Side-chain replacements in an antibody against an Asgard zinc-finger protein

A small surface of strands and cysteine-bearing loops poses a mixed chemical problem: a binder must accommodate hydrophobic side chains, charges and exposed backbone at close quarters. Here the target is a transcription factor zinc-finger domain-containing protein from the Asgard group, possibly a single domain of it, and the binder is an antibody Fv. All structures and binding outcomes come from computation, not measurement.

Target sequence: MSFKEIDIPSHVRSYQGYPQLIENEGCPRCNSLMLSVDIKSFKTGNLTFGATCSNCGLFFYVKEDERARKLIFEYEK

Starting antibody: VH: QVQLVQSGAEVKKPGASVKVSCKASGYTFTVYVINWVRQAPGQGLEWMGLIVPRIGTANYAQKLQGRVTMTTDTSTSTAYMELRSLRSDDTAVYYCARPDSETGEVYWGQGTLVTVSS VL: DIQMTQSPSSLSASVGDRVTITCKASQNIRNGLGWYQQKPGKAPKRLIYSASNLVSGVPSRFSGSGSGTEFTLTISNLQPEDFATYYCQQLFSRPYTFGQGTKLEIK

Folding the sequences together gives this model.
């Protein structure tokens, strides 16, 4: 399991802006910008997105760290 | 190696259903999506949809919405595509496919011919 | 749905030739385009991903270019094994549509 973090810019004030941030960062494995991002139910109370890369087929999670203002990409290498 | 092995050819009558299987090996099944693509005889490739095995969510081409169901069985690393209310223009070779992140390659099943005739 | 239009629908060429095949998208798809080769009775084979990246093991005589709405596959120094049908596919948004195909025949 691998992790990658990105900052949430201060002008992005709600989770509705997170899919664009994720898409702009791109796939953590192949760097393609061709991502499909969906909000997913959380089991632990954390906001979680599921993402798929159409180029390489990878599915991965993106989780919010609200206090740190980061999005955490959680994927298998 | 990554390998996708599909179920055998089928002959169906109009109005019937078909369920094609795609057994995956050589990788962690839940990490990658499975695409389904078909090709009618002498025609081009048509993307049908995909399934995300980790979460069980599928997305279908609009043209097929309501007639197709894509599922997985993670315990056997197998994806399924079921097409209902078959018509003669559903005659095609059906492929499962998995893109690869390391090479840029796509792994394809061997194809399953489904023939729909009265 | 994003339509992908290939041109030409077919072409004839000789061994050693340089050929180009184009693919036009009905809207901007950035670099979300793949190129595929298919021989009769076989599954397709991806040659190019992200518009211009050569798949590992594919000969360097294949190259892809373009972004946005217009894309080109170029095959230089055409070999006998290159006679096949070629498809583009957009990977930008679902449904991930294919072009109608270009049949490359020996002259």
């Amino acid at each position: 399991m691998s992790f990658k973090e990105i900052d949430i810019p201060s002008h992005v004030r709600s989770y509705q802006g997170y899919p664009q941030l994720i898409e702009n960062e791109g796939c953590p494995r192949c760097n393609s910008l061709m991502l499909s991002v969906d909000i997913k139910s959380f089991k632990t109370g954390n906001l979680t997105f599921g993402a798929t890369c159409s180029n390489c087929g990878l599915f991965f999670y993106v989780k919010e760290d609200e206090r740190a203002r980061k999005l955490i990409f959680e994927y298998e290498k | 190696q990554v390998q996708l092995v599909q179920s055998g050819a089928e002959v169906k009558k109009p109005g019937a259903s078909v369920k094609v299987s795609c057994k995956a090996s050589g990788y962690t099944f839940t990490v990658y999506v499975i695409n389904w693509v078909r090709q009618a005889p002498g025609q081009g490739l048509e993307w049908m949809g995909l399934i995300v095995p980790r979460i069980g969510t599928a997305n279908y081409a609009q043209k097929l919405q309501g007639r197709v169901t894509m599922t997985t069985d993670t315990s056997t690393s197998t994806a399924y595509m079921e097409l209902r209310s078959l018509r003669s223009d559903d005659t095609a070779v059906y492929y499962c496919a998995r893109p690869d992140s390391e090479t840029g390659e796509v792994y394809w099943g061997q194809g399953t011919l489904v023939t729909v005739s009265s | 749905d994003i339509q992908m239009t290939q041109s030409p629908s077919s072409l004839s060429a000789s061994v050693g030739d340089r050929v180009t095949i184009t693919c036009k998208a009905s809207q901007n798809i950035r670099n979300g385009l793949g190129w595929y080769q298919q021989k009769p009775g076989k599954a397709p084979k991806r040659l190019i991903y992200s518009a211009s990246n050569l798949v590992s093991g594919v000969p360097s005589r294949f190259s892809g270019s373009g972004s946005g709405t217009e894309f080109t596959l170029t095959i230089s120094n055409l070999q006998p094994e290159d006679f096949a049908t070629y498809y583009c596919q957009q990977l930008f948004s679902r449904p991930y549509t294919f072009g109608q195909g270009t049949k490359l025949e020996i002259k």

Numbering runs sequentially along each chain. Antibody residues are labelled heavy-chain or light-chain, and all others belong to the target. Each mutant is made from and compared with the current lead, initially the starting antibody.

1. The first mutant combines light-chain p.Asn31Ser, p.Tyr49Ser and p.Leu91Lys. The original asparagine grazes Met34, the tyrosine grazes Asn55, and the leucine packs against Ser54 and hydrogen-bonds to it through its backbone. Predicted affinity is lower. Light-chain Ser31 loses contact, Ser49 still brushes Asn55, and Lys91 adds a hydrogen bond to the Ser54 backbone. That bond may not repay the cost of confining a charge.

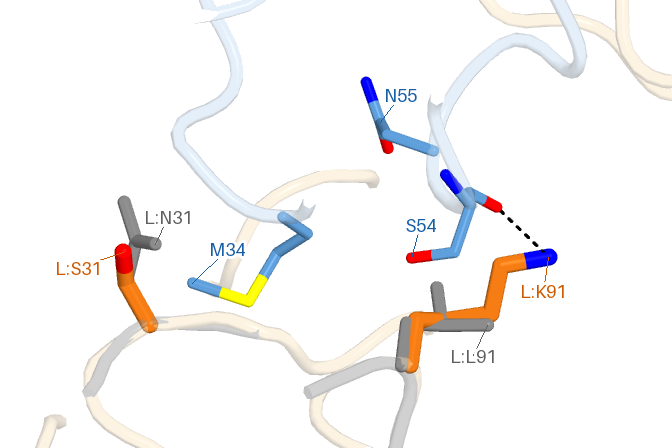
Light-chain p.Leu91Lys and p.Asn31Ser near Met34, Ser54 and Asn55, with old side chains gray, new ones orange and target residues blue. Only one of the repeated predictions is pictured each time, with dashes for its possible hydrogen bonds; the text counts only contacts that most of the models share.

2. Heavy-chain p.Arg54Pro replaces an arginine that lies against Phe59 and Tyr61 and pairs with Glu76, while light-chain p.Tyr49Leu alters the slight Asn55 contact. The pair is predicted to impair binding. Light-chain Leu49 packs on Asn55, but heavy-chain Pro54 retains only Phe59, and heavy-chain Glu102 loses its salt bridge with Arg29. Proline may constrain the loop unfavorably, though its effect is not isolated.

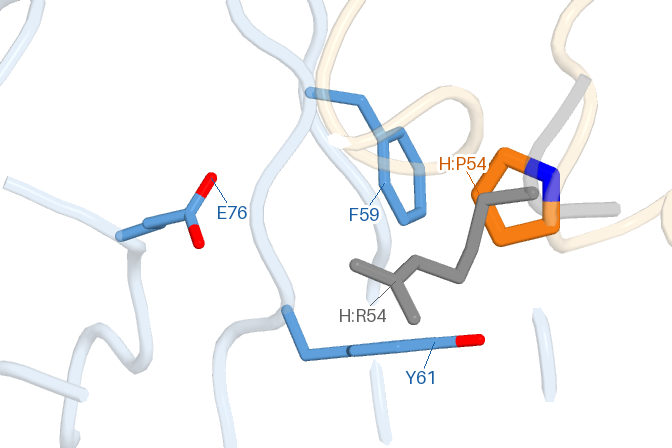
Heavy-chain p.Arg54Pro with Phe59, Tyr61 and Glu76.

3. Heavy-chain p.Val31Trp and p.Val52Leu accompany light-chain p.Arg30Trp. The first valine touches Glu76 and shares a backbone hydrogen bond with Phe59, the second packs on Phe59, and the arginine covers Leu33 and Met34. This mutant is predicted to bind far more weakly. No reliable pose emerges, so crowding by the larger side chains is only a conjecture.

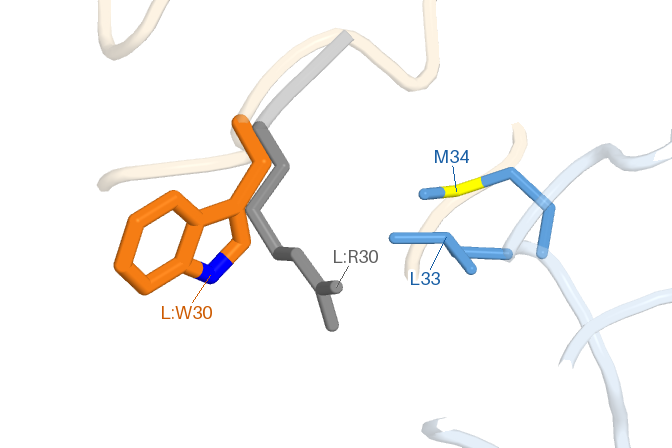
Light-chain p.Arg30Trp near Leu33 and Met34, superimposed on the current lead's pose.

4. Heavy-chain p.Val52Ile lengthens the valine against Phe59, and light-chain p.Phe92Asp replaces a ring resting on Met34. The mutant comes out ahead in the prediction and becomes the current lead. Heavy-chain Ile52 reaches Asp38 and Thr52 as well as Phe59, light-chain Asp92 keeps the Met34 contact, and light-chain Arg94 gains a salt bridge with Asp38. Fuller packing on the strands and the new ion pair may both contribute.

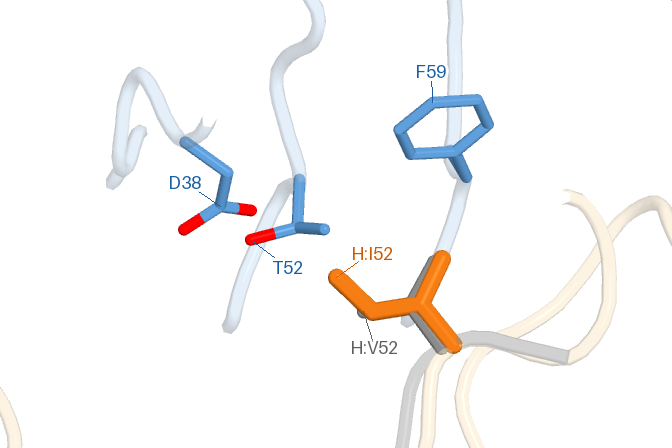
Heavy-chain p.Val52Ile with Asp38, Thr52 and Phe59.

5. The next replacements are heavy-chain p.Arg54Ala, p.Thr57Lys and p.Glu105Arg. The arginine now packs on Phe59 and Tyr61; the other two residues lack steady target contacts. Predicted affinity is higher, and all three are carried forward. Heavy-chain Ala54 keeps Phe59, Lys57 pairs with Asp38, and Arg105 makes no lasting contact. Light-chain Arg94 gives up its Asp38 bridge, and heavy-chain Tyr32 its hydrogen bond to Arg29. These exchanges do not clearly explain the gain, but they suggest the long arginine is dispensable.

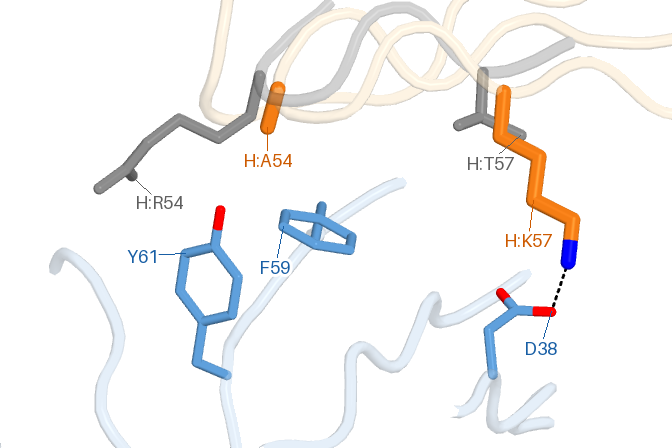
Heavy-chain p.Arg54Ala and p.Thr57Lys with Asp38, Phe59 and Tyr61.

6. Heavy-chain p.Gly104Leu adds a side chain where glycine has no steady target contact. It is predicted to stabilize the complex and joins the current lead. The leucine packs on Cys56, heavy-chain Asp100 gains a backbone-to-backbone hydrogen bond with that cysteine, and heavy-chain Ile55 reaches Ile39. The Asp38 salt bridge passes from heavy-chain Lys57 back to light-chain Arg94. Leucine probably both covers the cysteine and settles its own loop into bonding position.

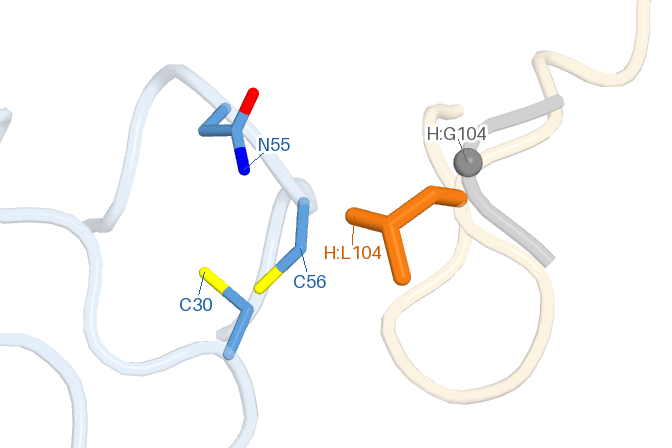
Heavy-chain p.Gly104Leu beside Cys30, Asn55 and Cys56.

7. Heavy-chain p.Ile52Gln and p.Asp100Leu are combined with light-chain p.Tyr96Trp. The original residues provide, respectively, packing on Asp38, Thr52 and Phe59, the Cys56 backbone bond, and packing on Ser54. The mutant falls far behind in the prediction. With no trustworthy pose, its contacts cannot be read; a polar amide may suit Phe59 poorly, but either other replacement could be responsible.

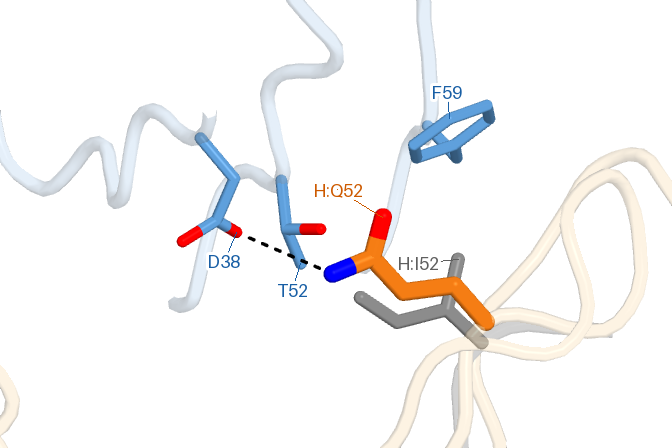
Heavy-chain p.Ile52Gln with Asp38, Thr52 and Phe59.

8. Light-chain p.Gly32Glu introduces an acid where glycine only skims Met34. Predicted affinity is much lower. The glutamate packs on Met34 and hydrogen-bonds to the target's Ser32, so added contacts alone do not account for the result. The position may have little room, or the carboxylate may lose too much hydration.

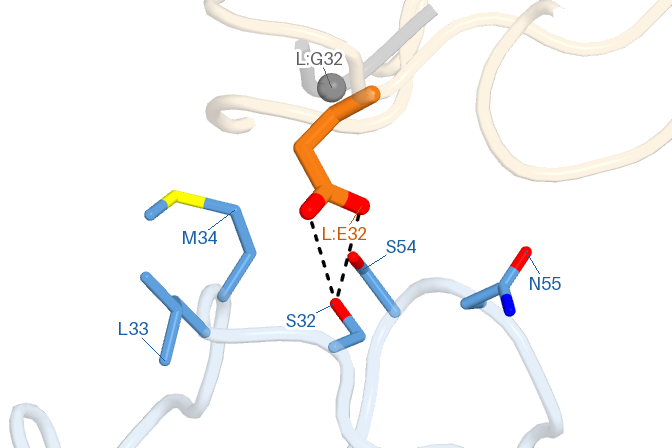
Light-chain p.Gly32Glu near the target's Ser32, Leu33, Met34, Ser54 and Asn55.

9. Heavy-chain p.Ile52Ser and p.Asp100Val revisit the strand packing and the Cys56 backbone bond, while light-chain p.Arg30Ile changes a Met34 contact. Together they are predicted to impair binding severely. The pose is again too uncertain to interpret. Serine would probably leave a gap over Phe59, but mutants 7 and 9 alter the same two heavy-chain positions, so their effects remain entangled.

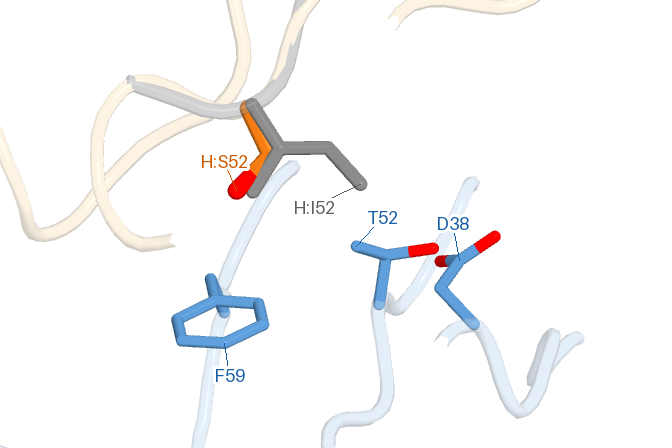
Heavy-chain p.Ile52Ser with Asp38, Thr52 and Phe59, overlaid on the current lead's pose.

10. Heavy-chain p.Ile55Leu moves the branch point of a side chain touching Ile39 and Phe59. Predicted binding is essentially unchanged, and the current lead stays. Leucine keeps only Phe59, suggesting that the Ile39 contact contributes little.

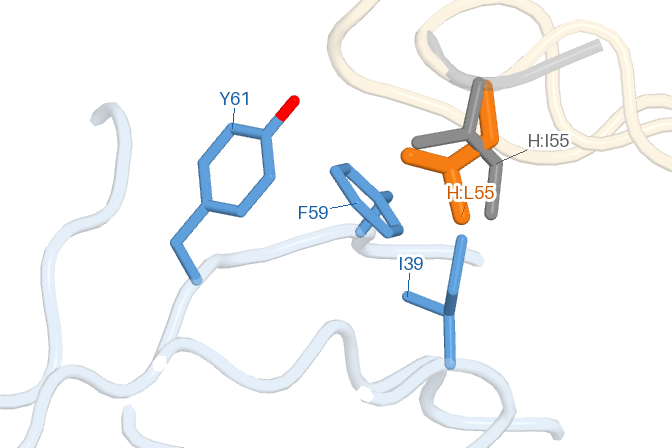
Heavy-chain p.Ile55Leu near Ile39, Phe59 and Tyr61.

11. Light-chain p.Arg30Gly and p.Arg94Pro remove two arginines, the first lying on Met34, the second pairing with Asp38 and hydrogen-bonding to Thr52. The mutant is predicted to bind more weakly. Neither new residue holds a target contact, and heavy-chain Ile55 leaves Ile39. Heavy-chain Lys57 takes over the Asp38 bridge, apparently without making up for the combined losses.

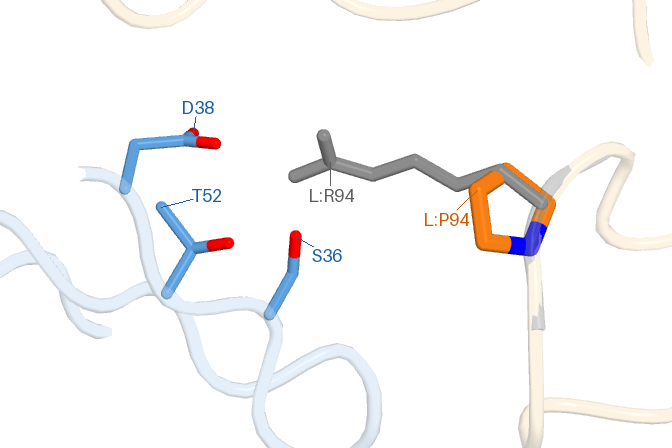
Light-chain p.Arg94Pro with Ser36, Asp38 and Thr52.

12. Heavy-chain p.Tyr32Trp enlarges the ring lying on Gly57 and Leu58. This replacement is predicted to destabilize the complex. Tryptophan additionally reaches Arg29 and Cys56, and heavy-chain Thr28 gains packing and a hydrogen bond with Glu76. However, heavy-chain Asp100 loses its Cys56 backbone bond, suggesting that the bulkier ring displaces a more valuable interaction.

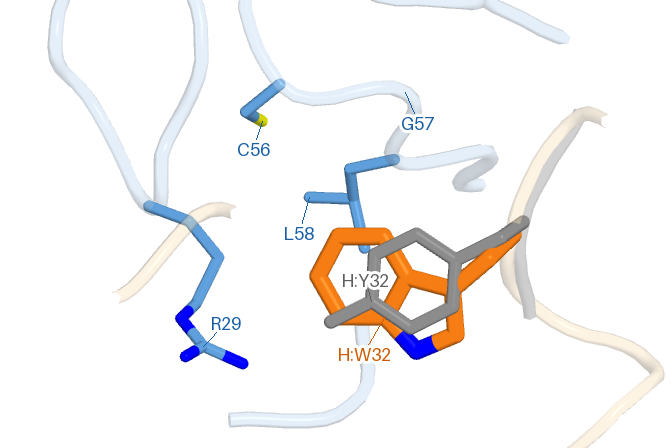
Heavy-chain p.Tyr32Trp with Arg29, Cys56, Gly57 and Leu58.

13. This mutant carries heavy-chain p.Tyr32Ile, p.Pro99Glu and p.Ser101Gly. The tyrosine covers Gly57 and Leu58, the proline covers Cys56 and Gly57, and the serine touches Cys56 and hydrogen-bonds to Arg29. Predicted affinity drops sharply. Heavy-chain Glu99 and Leu104 reach Asn55, but Ile32 loses Leu58, Gly101 scarcely meets its partners, and Asp100 loses its backbone bond. A looser grip on the Cys56 loop is the likely cause.

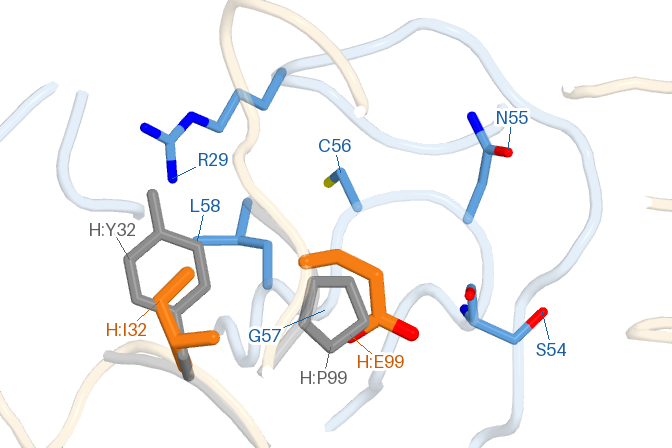
Heavy-chain p.Pro99Glu and p.Tyr32Ile beside Arg29 and the Ser54 to Leu58 segment.

14. Heavy-chain p.Pro99Ala and p.Ser101Ala trim those same proline and serine contacts, and light-chain p.Tyr49Arg replaces a ring now packed on Asn55. The mutant comes out about level in the prediction and is not adopted. Heavy-chain Ala99 keeps Cys56, heavy-chain Ala101 packs on Arg29 and Cys56, and light-chain Arg49 keeps Asn55. Unless the effects cancel, small-residue packing suffices without the serine's hydrogen bond.

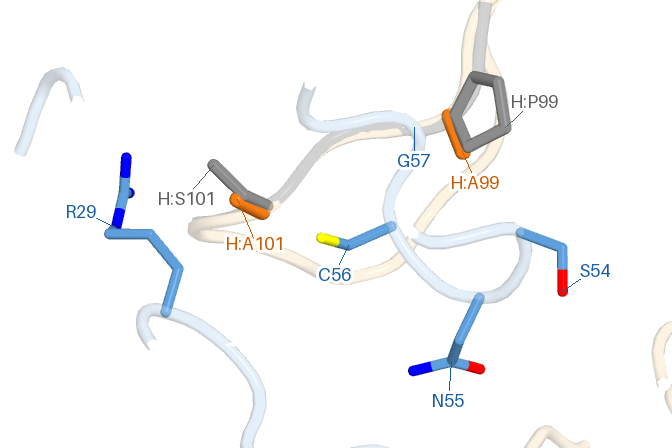
Heavy-chain p.Pro99Ala and p.Ser101Ala near Arg29 and the Ser54 to Gly57 segment.

15. Heavy-chain p.Ser101Thr, at the Arg29 and Cys56 contact, accompanies light-chain p.Gly32Ala, beside Met34, and p.Tyr96Leu, against Ser54. The combination is predicted to destabilize the complex greatly. The threonine preserves the serine's contacts and the alanine packs on Met34, but the leucine hardly reaches Ser54. Light-chain Asp92 leaves Met34, and heavy-chain Asp100 loses its Cys56 bond. Small additions of bulk may shift the fit, although the missing ring could matter equally.

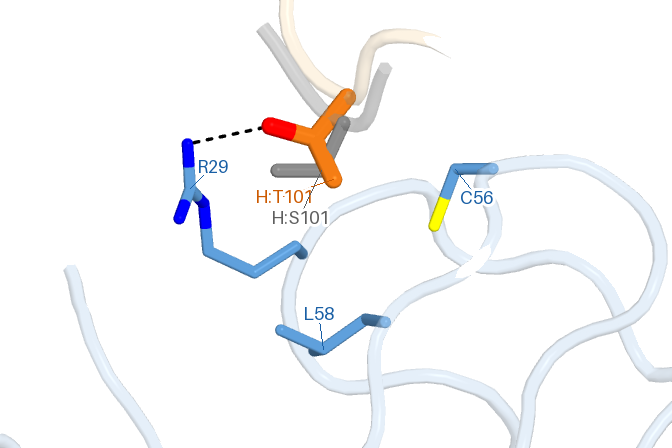
Heavy-chain p.Ser101Thr with Arg29, Cys56 and Leu58.

Mutant 6 is the best design overall, with a confidently modelled interface and far higher predicted affinity than the starting antibody. It carries heavy-chain p.Val52Ile, p.Arg54Ala, p.Thr57Lys, p.Gly104Leu and p.Glu105Arg, with light-chain p.Phe92Asp.

Final antibody: VH: QVQLVQSGAEVKKPGASVKVSCKASGYTFTVYVINWVRQAPGQGLEWMGLIIPAIGKANYAQKLQGRVTMTTDTSTSTAYMELRSLRSDDTAVYYCARPDSETLRVYWGQGTLVTVSS VL: DIQMTQSPSSLSASVGDRVTITCKASQNIRNGLGWYQQKPGKAPKRLIYSASNLVSGVPSRFSGSGSGTEFTLTISNLQPEDFATYYCQQLDSRPYTFGQGTKLEIK

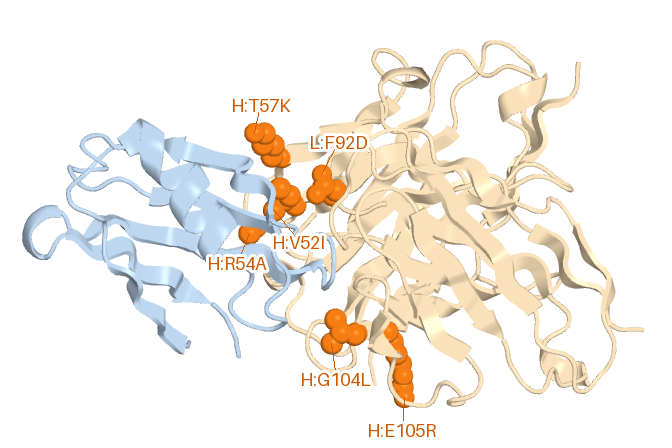
The final complex, with the target pale blue, the antibody pale orange and side chains differing from the start as orange spheres.

For this target, the predictions favor backbone pairing supported by closely fitted side chains. Heavy-chain Val31, Val33 and Asp100 bond to the backbones of Phe59, Gly57 and Cys56, respectively. Around them, the preferred arrangement has aliphatic heavy-chain Leu104 on Cys56, Ile52 and either isoleucine or leucine at position 55 on Phe59, Tyr32 on Leu58, and compact residues at positions 99 and 101. On the polar flank, it keeps a positive charge near Asp38, from light-chain Arg94 or heavy-chain Lys57, along with light-chain Leu91 and Tyr96 against Ser54.

The predictions disfavor tryptophan at heavy-chain position 32 and glutamate at light-chain position 32, where glycine appears the safest choice. Less directly, they caution against polar residues at heavy-chain position 52 and against changes that disturb the Cys56 backbone bond, even when they add contacts elsewhere.